# Designing a minibinder for a DUF3616 domain-containing protein

The target is a DUF3616 domain-containing protein from Lyngbya aestuarii.

Target sequence: MRGFAIILEIEVEETKPGVLALKPIEKDGQLYRKHFIELDGLGIRELFLHDGDLIILGGPTMDLNGAMRVFRLKNIEKRTEEMIYWQESKHLEVMFDLPIKVGTDKAEGIAHFPCLGQSDSVLIVYDSPAPERRPNGNELLADVFRLKSES

Starting binder sequence: QFALDPSNRGSLSFREDADDEVVKAILRLALALVAEDLDADEVSVPAIVYDKKKKRLFIAISLRPR

Structure prediction before any mutation:
């Protein structure tokens, strides 16, 4: 279905000094693992690894306006097989919607921001920020979110 | 909130986490295999992240099916 985003997982090994190759990662010698993820019709805009979880910035595909949302795909590093992650999957968490303005605040980057709670926080940077994010001519406001575990 | 220079934040991008030539070669090989497997007309890659501890790439792909 068109409702799934796709993430390939591949593993690299050094077969000789300075020579890299794809390592078989599935039982039939397949060199990649496919993960299908239901992101409520959103596409993947960014990926970020955090403590074995994959943080996904979801947004409109192409140049469409629409919601932007952060998802957490839990324990991706411990998965040993191809999976389909339905929206109801216990491995897939909707973390938060981005506080964006229509036609502006297009999220462009997500990065670890350890000074607010080491390894728990990420920084969201916006392309074409709304006027409210420019309180002075020399400053640009971004958002910081805490990545808390499912509890 | 926090003021930033957004041009200097790229710790999550494909271009900044791995050797560009090696990653491009690996990506090209993997996408060729997957495109054939998924019977896709077009494959694009909006995002990549490299787990250097486990030497694993996670590659978001966008397909044009059929």
């Amino acid at each position: 279905m068109r409702g799934f985003a796709i993430i390939l997982e591949i593993e690299v090994e050094e077969t000789k000094p300075g020579v890299l190759a794809l390592k078989p990662i599935e039982k039939d010698g397949q060199l990649y693992r496919k993960h299908f993820i239901e992101l409520d019709g959103l596409g993947i805009r960014e990926l970020f690894l955090h403590d074995g979880d994959l943080i996904i910035l979801g947004g409109p595909t192409m140049d469409l306006n629409g919601a932007m949302r952060v998802f957490r795909l839990k324990n991706i590093e411990k998965r040993t097989e191809e999976m389909i992650y339905w929206q109801e999957s216990k491995h897939l968490e909707v973390m938060f919607d981005l506080p964006i303005k229509v036609g502006t605040d297009k999220a462009e980057g997500i990065a670890h921001f350890p000074c607010l709670g080491q390894s728990d926080s990420v920084l969201i940077v916006y392309d074409s920020p709304a006027p409210e994010r420019r309180p002075n001519g020399n400053e640009l406001l971004a958002d910081v979110f805490r990545l808390k575990s499912e509890s | 909130q926090f003021a930033l220079d957004p041009s200097n934040r790229g710790s999550l991008s494909f271009r900044e986490d791995a050797d560009d030539e090696v990653v491009k070669a690996i990506l090209r090989l993997a996408l060729a295999l997957v495109a054939e497997d998924l019977d896709a007309d077009e494959v694009s890659v909006p995002a990549i992240v490299y787990d250097k501890k486990k030497k694993r790439l996670f590659i978001a792909i966008s397909l044009r099916p059929r």

Every structure and every effect on binding described here is computed, not measured.

## The second strand and the second helix

We begin with F2L+I26V+F58P, and predicted binding is far weaker than for the starting binder, our reference. In that design, F58 on the binder's second strand rests against target I7, E9, L49 and I76, and its neighbours pair with the target's backbone. The variant finds no reliable pose. Proline removes the aromatic ring and fits poorly in a strand, which makes it our likeliest suspect, though the edits come together.

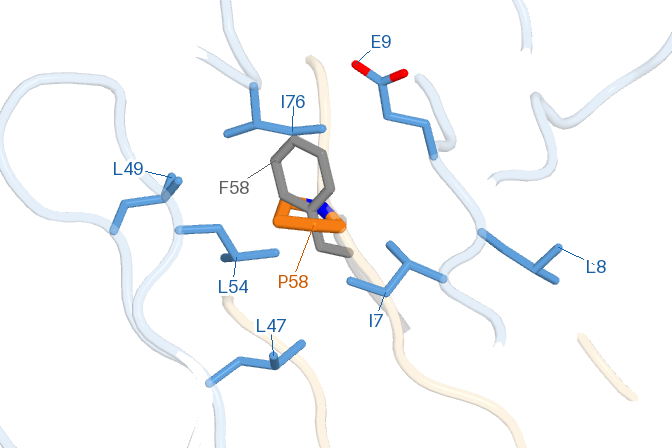
F58P near target I7, E9, L49 and I76, with the old side chain gray, the new one orange and the target's residues blue. In every panel, a dashed line is a polar contact in that particular model; only those that persist from model to model count as bonds in the text.

Next, A18Y+I26V+L29D brings a large predicted gain and becomes the reference. In a binder loop, Y18 reaches target L20, where alanine had no lasting contact. On the second helix, position 26 trades target V12 for L20 and L22, while D29 largely gives up the leucine's contact with L22. The helix may sit better on this hydrophobic patch, but we cannot credit any one edit.

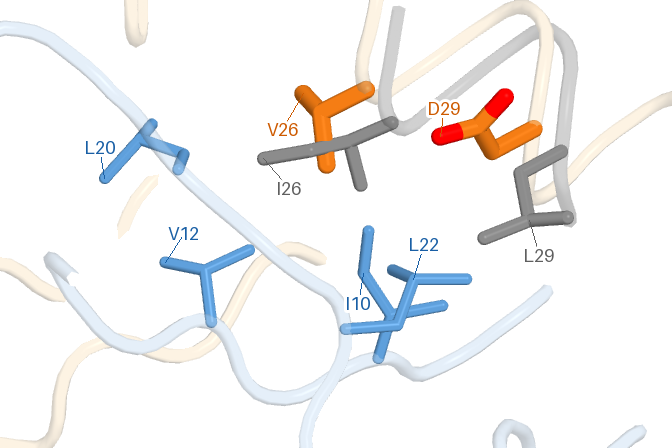
I26V and L29D with target I10, V12, L20 and L22.

With Y18E, computed binding goes down. The tyrosine lies against target L20, whereas the glutamate finds no stable partner. A charged side chain is probably a poor substitute for a ring beside this leucine.

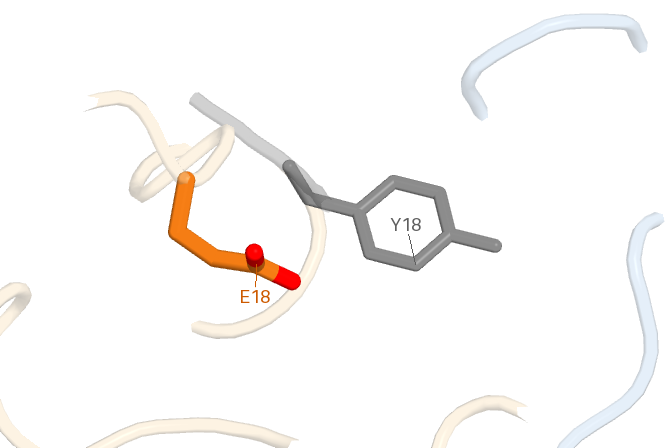
Y18E, with the old binder overlaid on the new pose.

What about the opposite charge? Y18R is also predicted to impair binding, and it too loses target L20. Since both charges fare worse, we can infer that the tyrosine's packing matters more than charge here. We keep Y18.

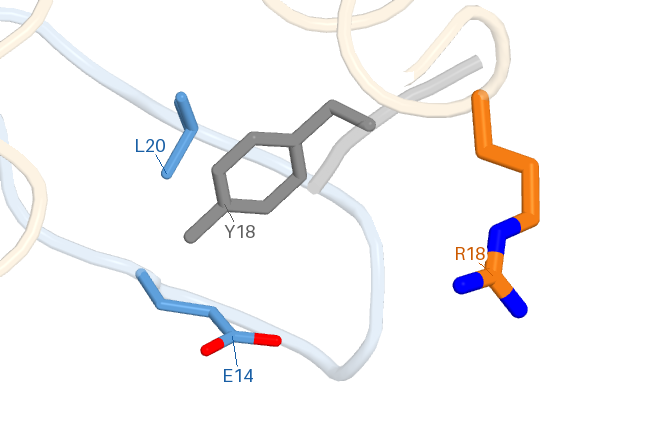
Y18R near target E14 and L20.

For V22S+A47R+F58R, predicted binding is sharply reduced. Binder R47 forms a salt bridge with target E46, and R58 forms one with target E9, but position 47 lets go of target L47, and position 58 loses target I7, L49 and L54. Binder S22 replaces packing on target L20 with a hydrogen bond to its backbone. The new polar contacts apparently cannot repay the lost hydrophobic ones, so the reference stands.

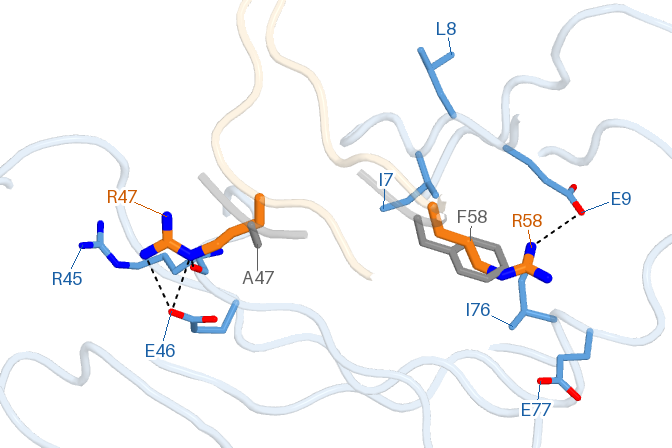
F58R and A47R among target I7, E9, E46 and I76.

The single edit L57F is predicted to improve binding. Like the leucine, binder F57 pairs with the backbone of target I10 and touches its side chain, but the ring also reaches V12. Binder V26 picks up target V12 and A21 as well. The larger residue seems to fill the space between strand and helix more fully, and this is our new reference.

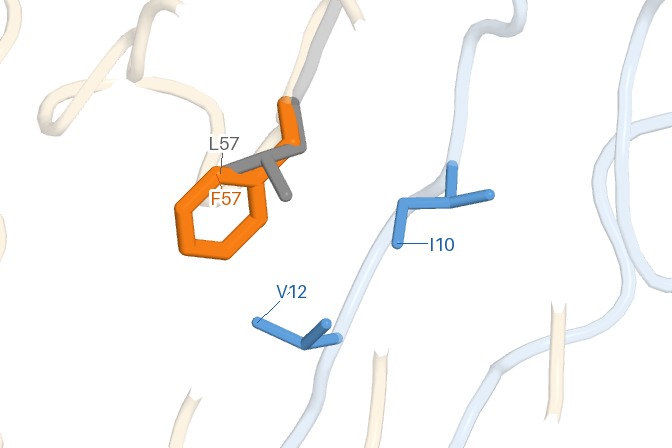
L57F beside target I10 and V12.

One position along, F58Y leaves predicted binding unchanged. Tyrosine meets the same target residues as phenylalanine: I7, E9, L49, L54 and I76. The shared ring presumably does the work, and we stay with F58.

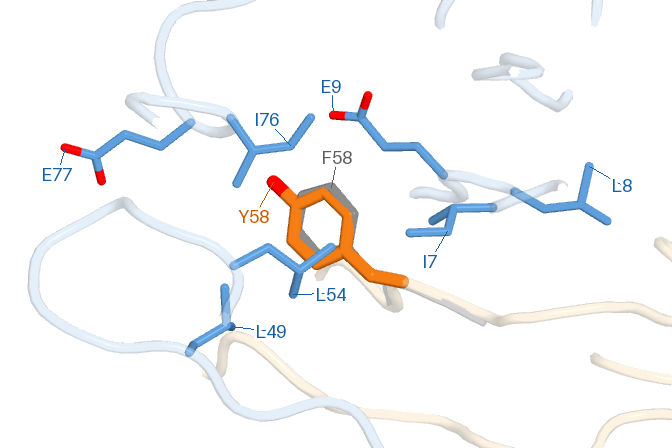
F58Y with target I7, E9, L49, L54 and I76.

A30S+P46Q+I61T makes little difference to computed binding, and we set it aside. Binder S30 sits on target I10 and L22 as alanine does, and position 46 still only grazes target I44 and R45. Binder T61 keeps the strand pairing and exchanges packing on target I6 and L8 for another hydrogen bond to the I6 backbone. These changes may be individually mild, or they may offset each other.

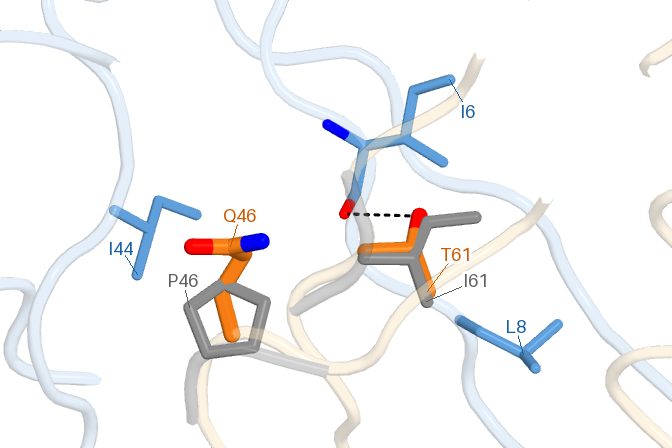
I61T and P46Q near target I6, L8 and I44.

With D29Q+A30G+F57V, we see a predicted loss. Binder Q29 gains packing on target L22, but G30 leaves I10 and hardly reaches L22, and V57 falls short of V12. Smaller residues probably leave this patch underfilled, and glycine may also loosen the helix. That fits the L57F result, although the edits are not separated here.

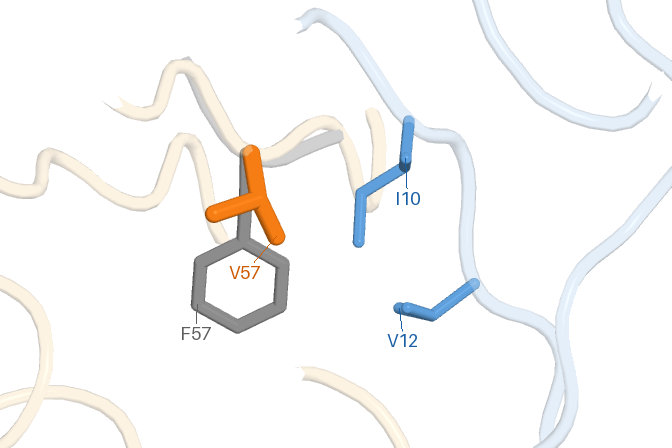
F57V beside target I10 and V12.

## The loops and the strand faces

Predicted binding holds level for L4K+Y50I+K53Y, so the reference stays. Binder positions 4 and 53 have no persistent target contact before or after, and position 50 loses only a glancing touch on target L49. The pose does shift, and binder K54 swaps its hydrogen bond to the backbone of target E77 for a salt bridge with that residue, to no net effect.

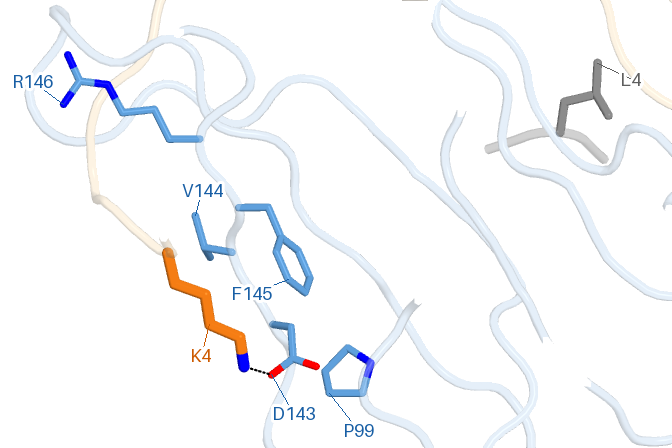
L4K near target P99, D143, F145 and R146, with the old binder overlaid on the new pose.

Now take P46D+K53R+K54R: predicted binding is stronger, and all three edits go forward into the reference. Binder R53 forms a salt bridge with target E77, where the lysine had no regular partner. Binder R54 keeps the hydrogen bond to the E77 backbone, packs against that residue and adds a salt bridge to target E9. Binder D46 remains marginal, as the proline was. Arginine's long reach and broad charged group plausibly suit these glutamates, though neither arginine is tested alone.

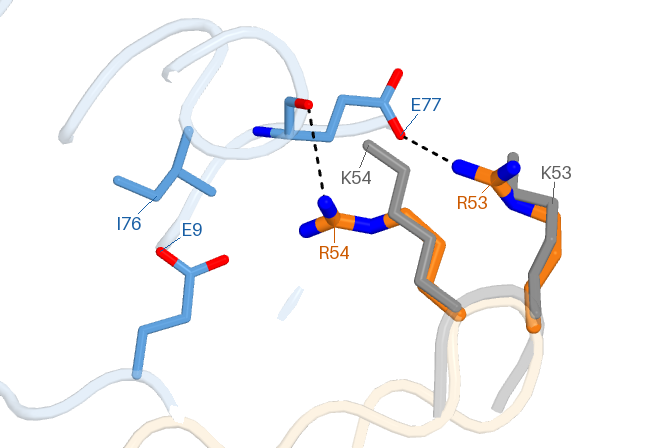
K54R and K53R with target E9, I76 and E77.

D17Y has no appreciable effect on predicted binding. At this position in the binder's first helix, neither aspartate nor tyrosine holds on to the target. Unlike its neighbour Y18, the new ring finds nothing to rest on, and we keep D17.

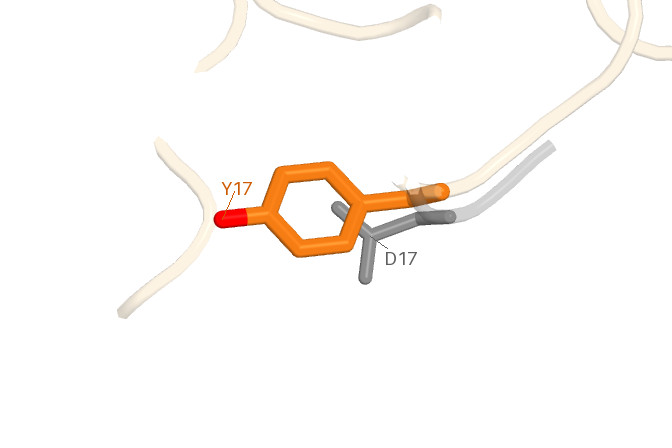
D17Y, with no target residue close enough to be drawn.

We return to F58Y, now with the arginines in place, and predicted binding is again unchanged. The ring keeps its packing and the hydroxyl forms a hydrogen bond to target E9, while binder R54 loses its bond to the backbone of target E77. The two changes may cancel. F58 stays.

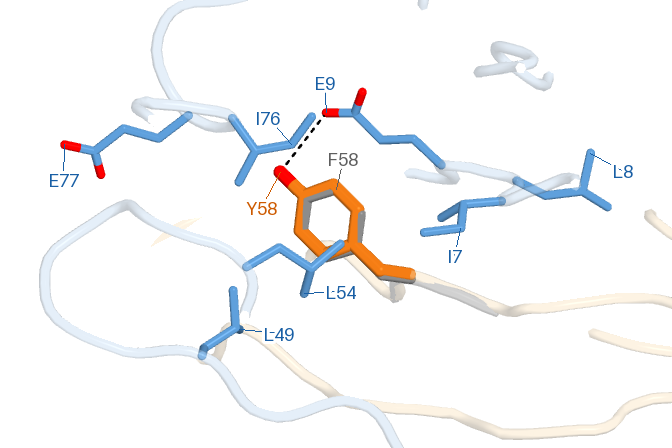
F58Y among target I7, E9, L49, I76 and E77.

Near the binder's N-terminus, F2K gives neither a predicted gain nor a loss. Neither side chain makes a lasting contact with the target, which likely explains why so big a chemical change matters so little. We keep the reference.

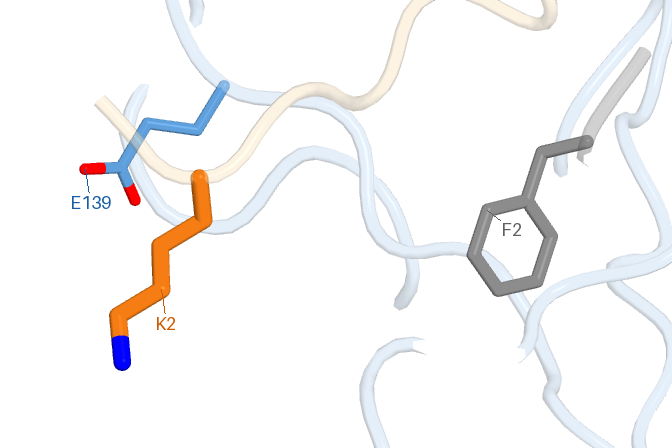
F2K near target E139, with the old binder overlaid on the new pose.

With V22A+F58Y+P65H, computed binding stays about where it is, and we do not adopt the edits. Binder A22 retains target L20 but loses G18, and position 65 remains out of contact. Binder Y58 again bonds to target E9 as R54 loses its bond to the E77 backbone. A smaller nonpolar residue seems acceptable at position 22, at least in this combination.

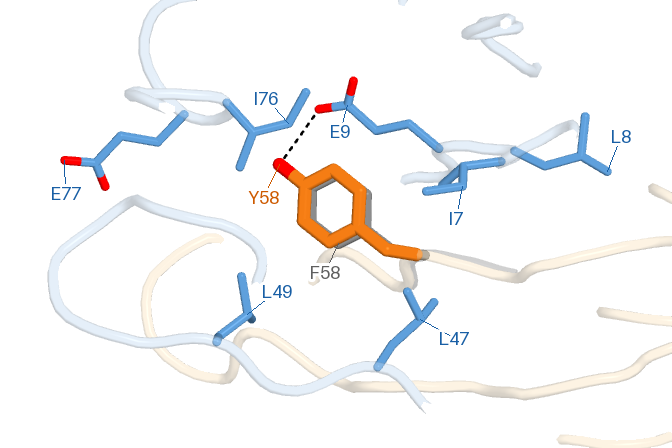
F58Y with target I7, E9, L47, L49 and I76.

For V49T, on the binder's first strand, predicted binding is essentially the same. Threonine has much the same shape as valine, keeps target L47 and L49, and also touches F48, while binder R54 loses its salt bridge to target E9. Shape may be enough to preserve the fit, but we have no reason to replace V49.

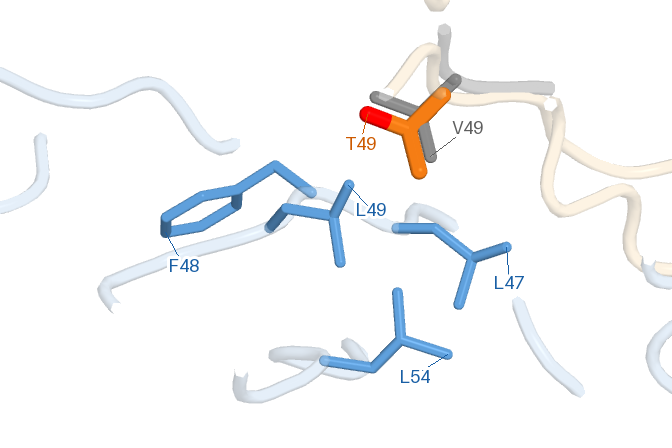
V49T against target L47, F48, L49 and L54.

## The whole interface

The best design overall is the reference reached with P46D+K53R+K54R. Relative to the start it carries A18Y+I26V+L29D+P46D+K53R+K54R+L57F. Its predicted binding is far stronger, and its interface is modelled with confidence.

Final binder sequence: QFALDPSNRGSLSFREDYDDEVVKAVLRDALALVAEDLDADEVSVDAIVYDKRRKRFFIAISLRPR

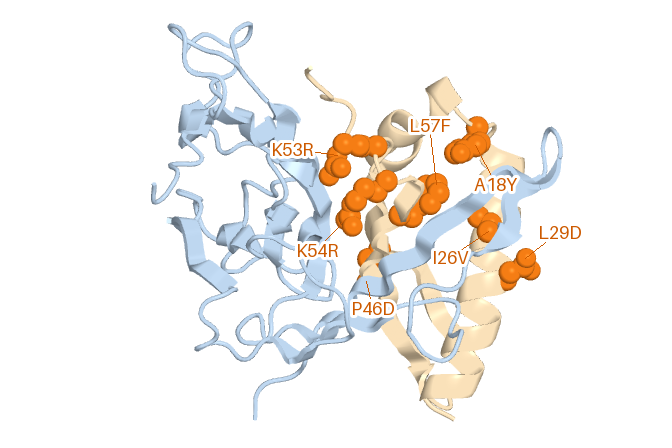
The whole final complex, with the target pale blue, the binder pale orange and the side chains that differ from the start as orange spheres.

So what does this target want? The predictions favor a binder strand whose positions 55, 57, 59 and 61 pair with the backbone of target V12, I10, L8 and I6. Along it they favor aromatic side chains: phenylalanine at 57 to cover target I10 and V12, and phenylalanine or tyrosine at 58 against target I7, L49, L54 and I76. Beside that strand, compact binder residues at 47 and 49 meet target L47 and L49.

The modelled helix covers target V12, L20 and L22 with small, mostly nonpolar residues at 22, 26 and 30, assisted by the loop's Y18 on target L20. Further along, binder L33, V34 and D37 hold target Y32, and D37 also pairs with target K34. At the rim, the predictions favor positive charge, with binder R53, R54 and R56 facing target E77, E9 and E11.

They argue against charge at binder position 18. Less directly, from combined edits, they argue against proline in the pairing strand, shrinking positions 30 and 57 together, and trading hydrophobic packing at 47 and 58 for salt bridges. Edits that stay clear of the target, such as those at 2 and 17, offer no predicted benefit.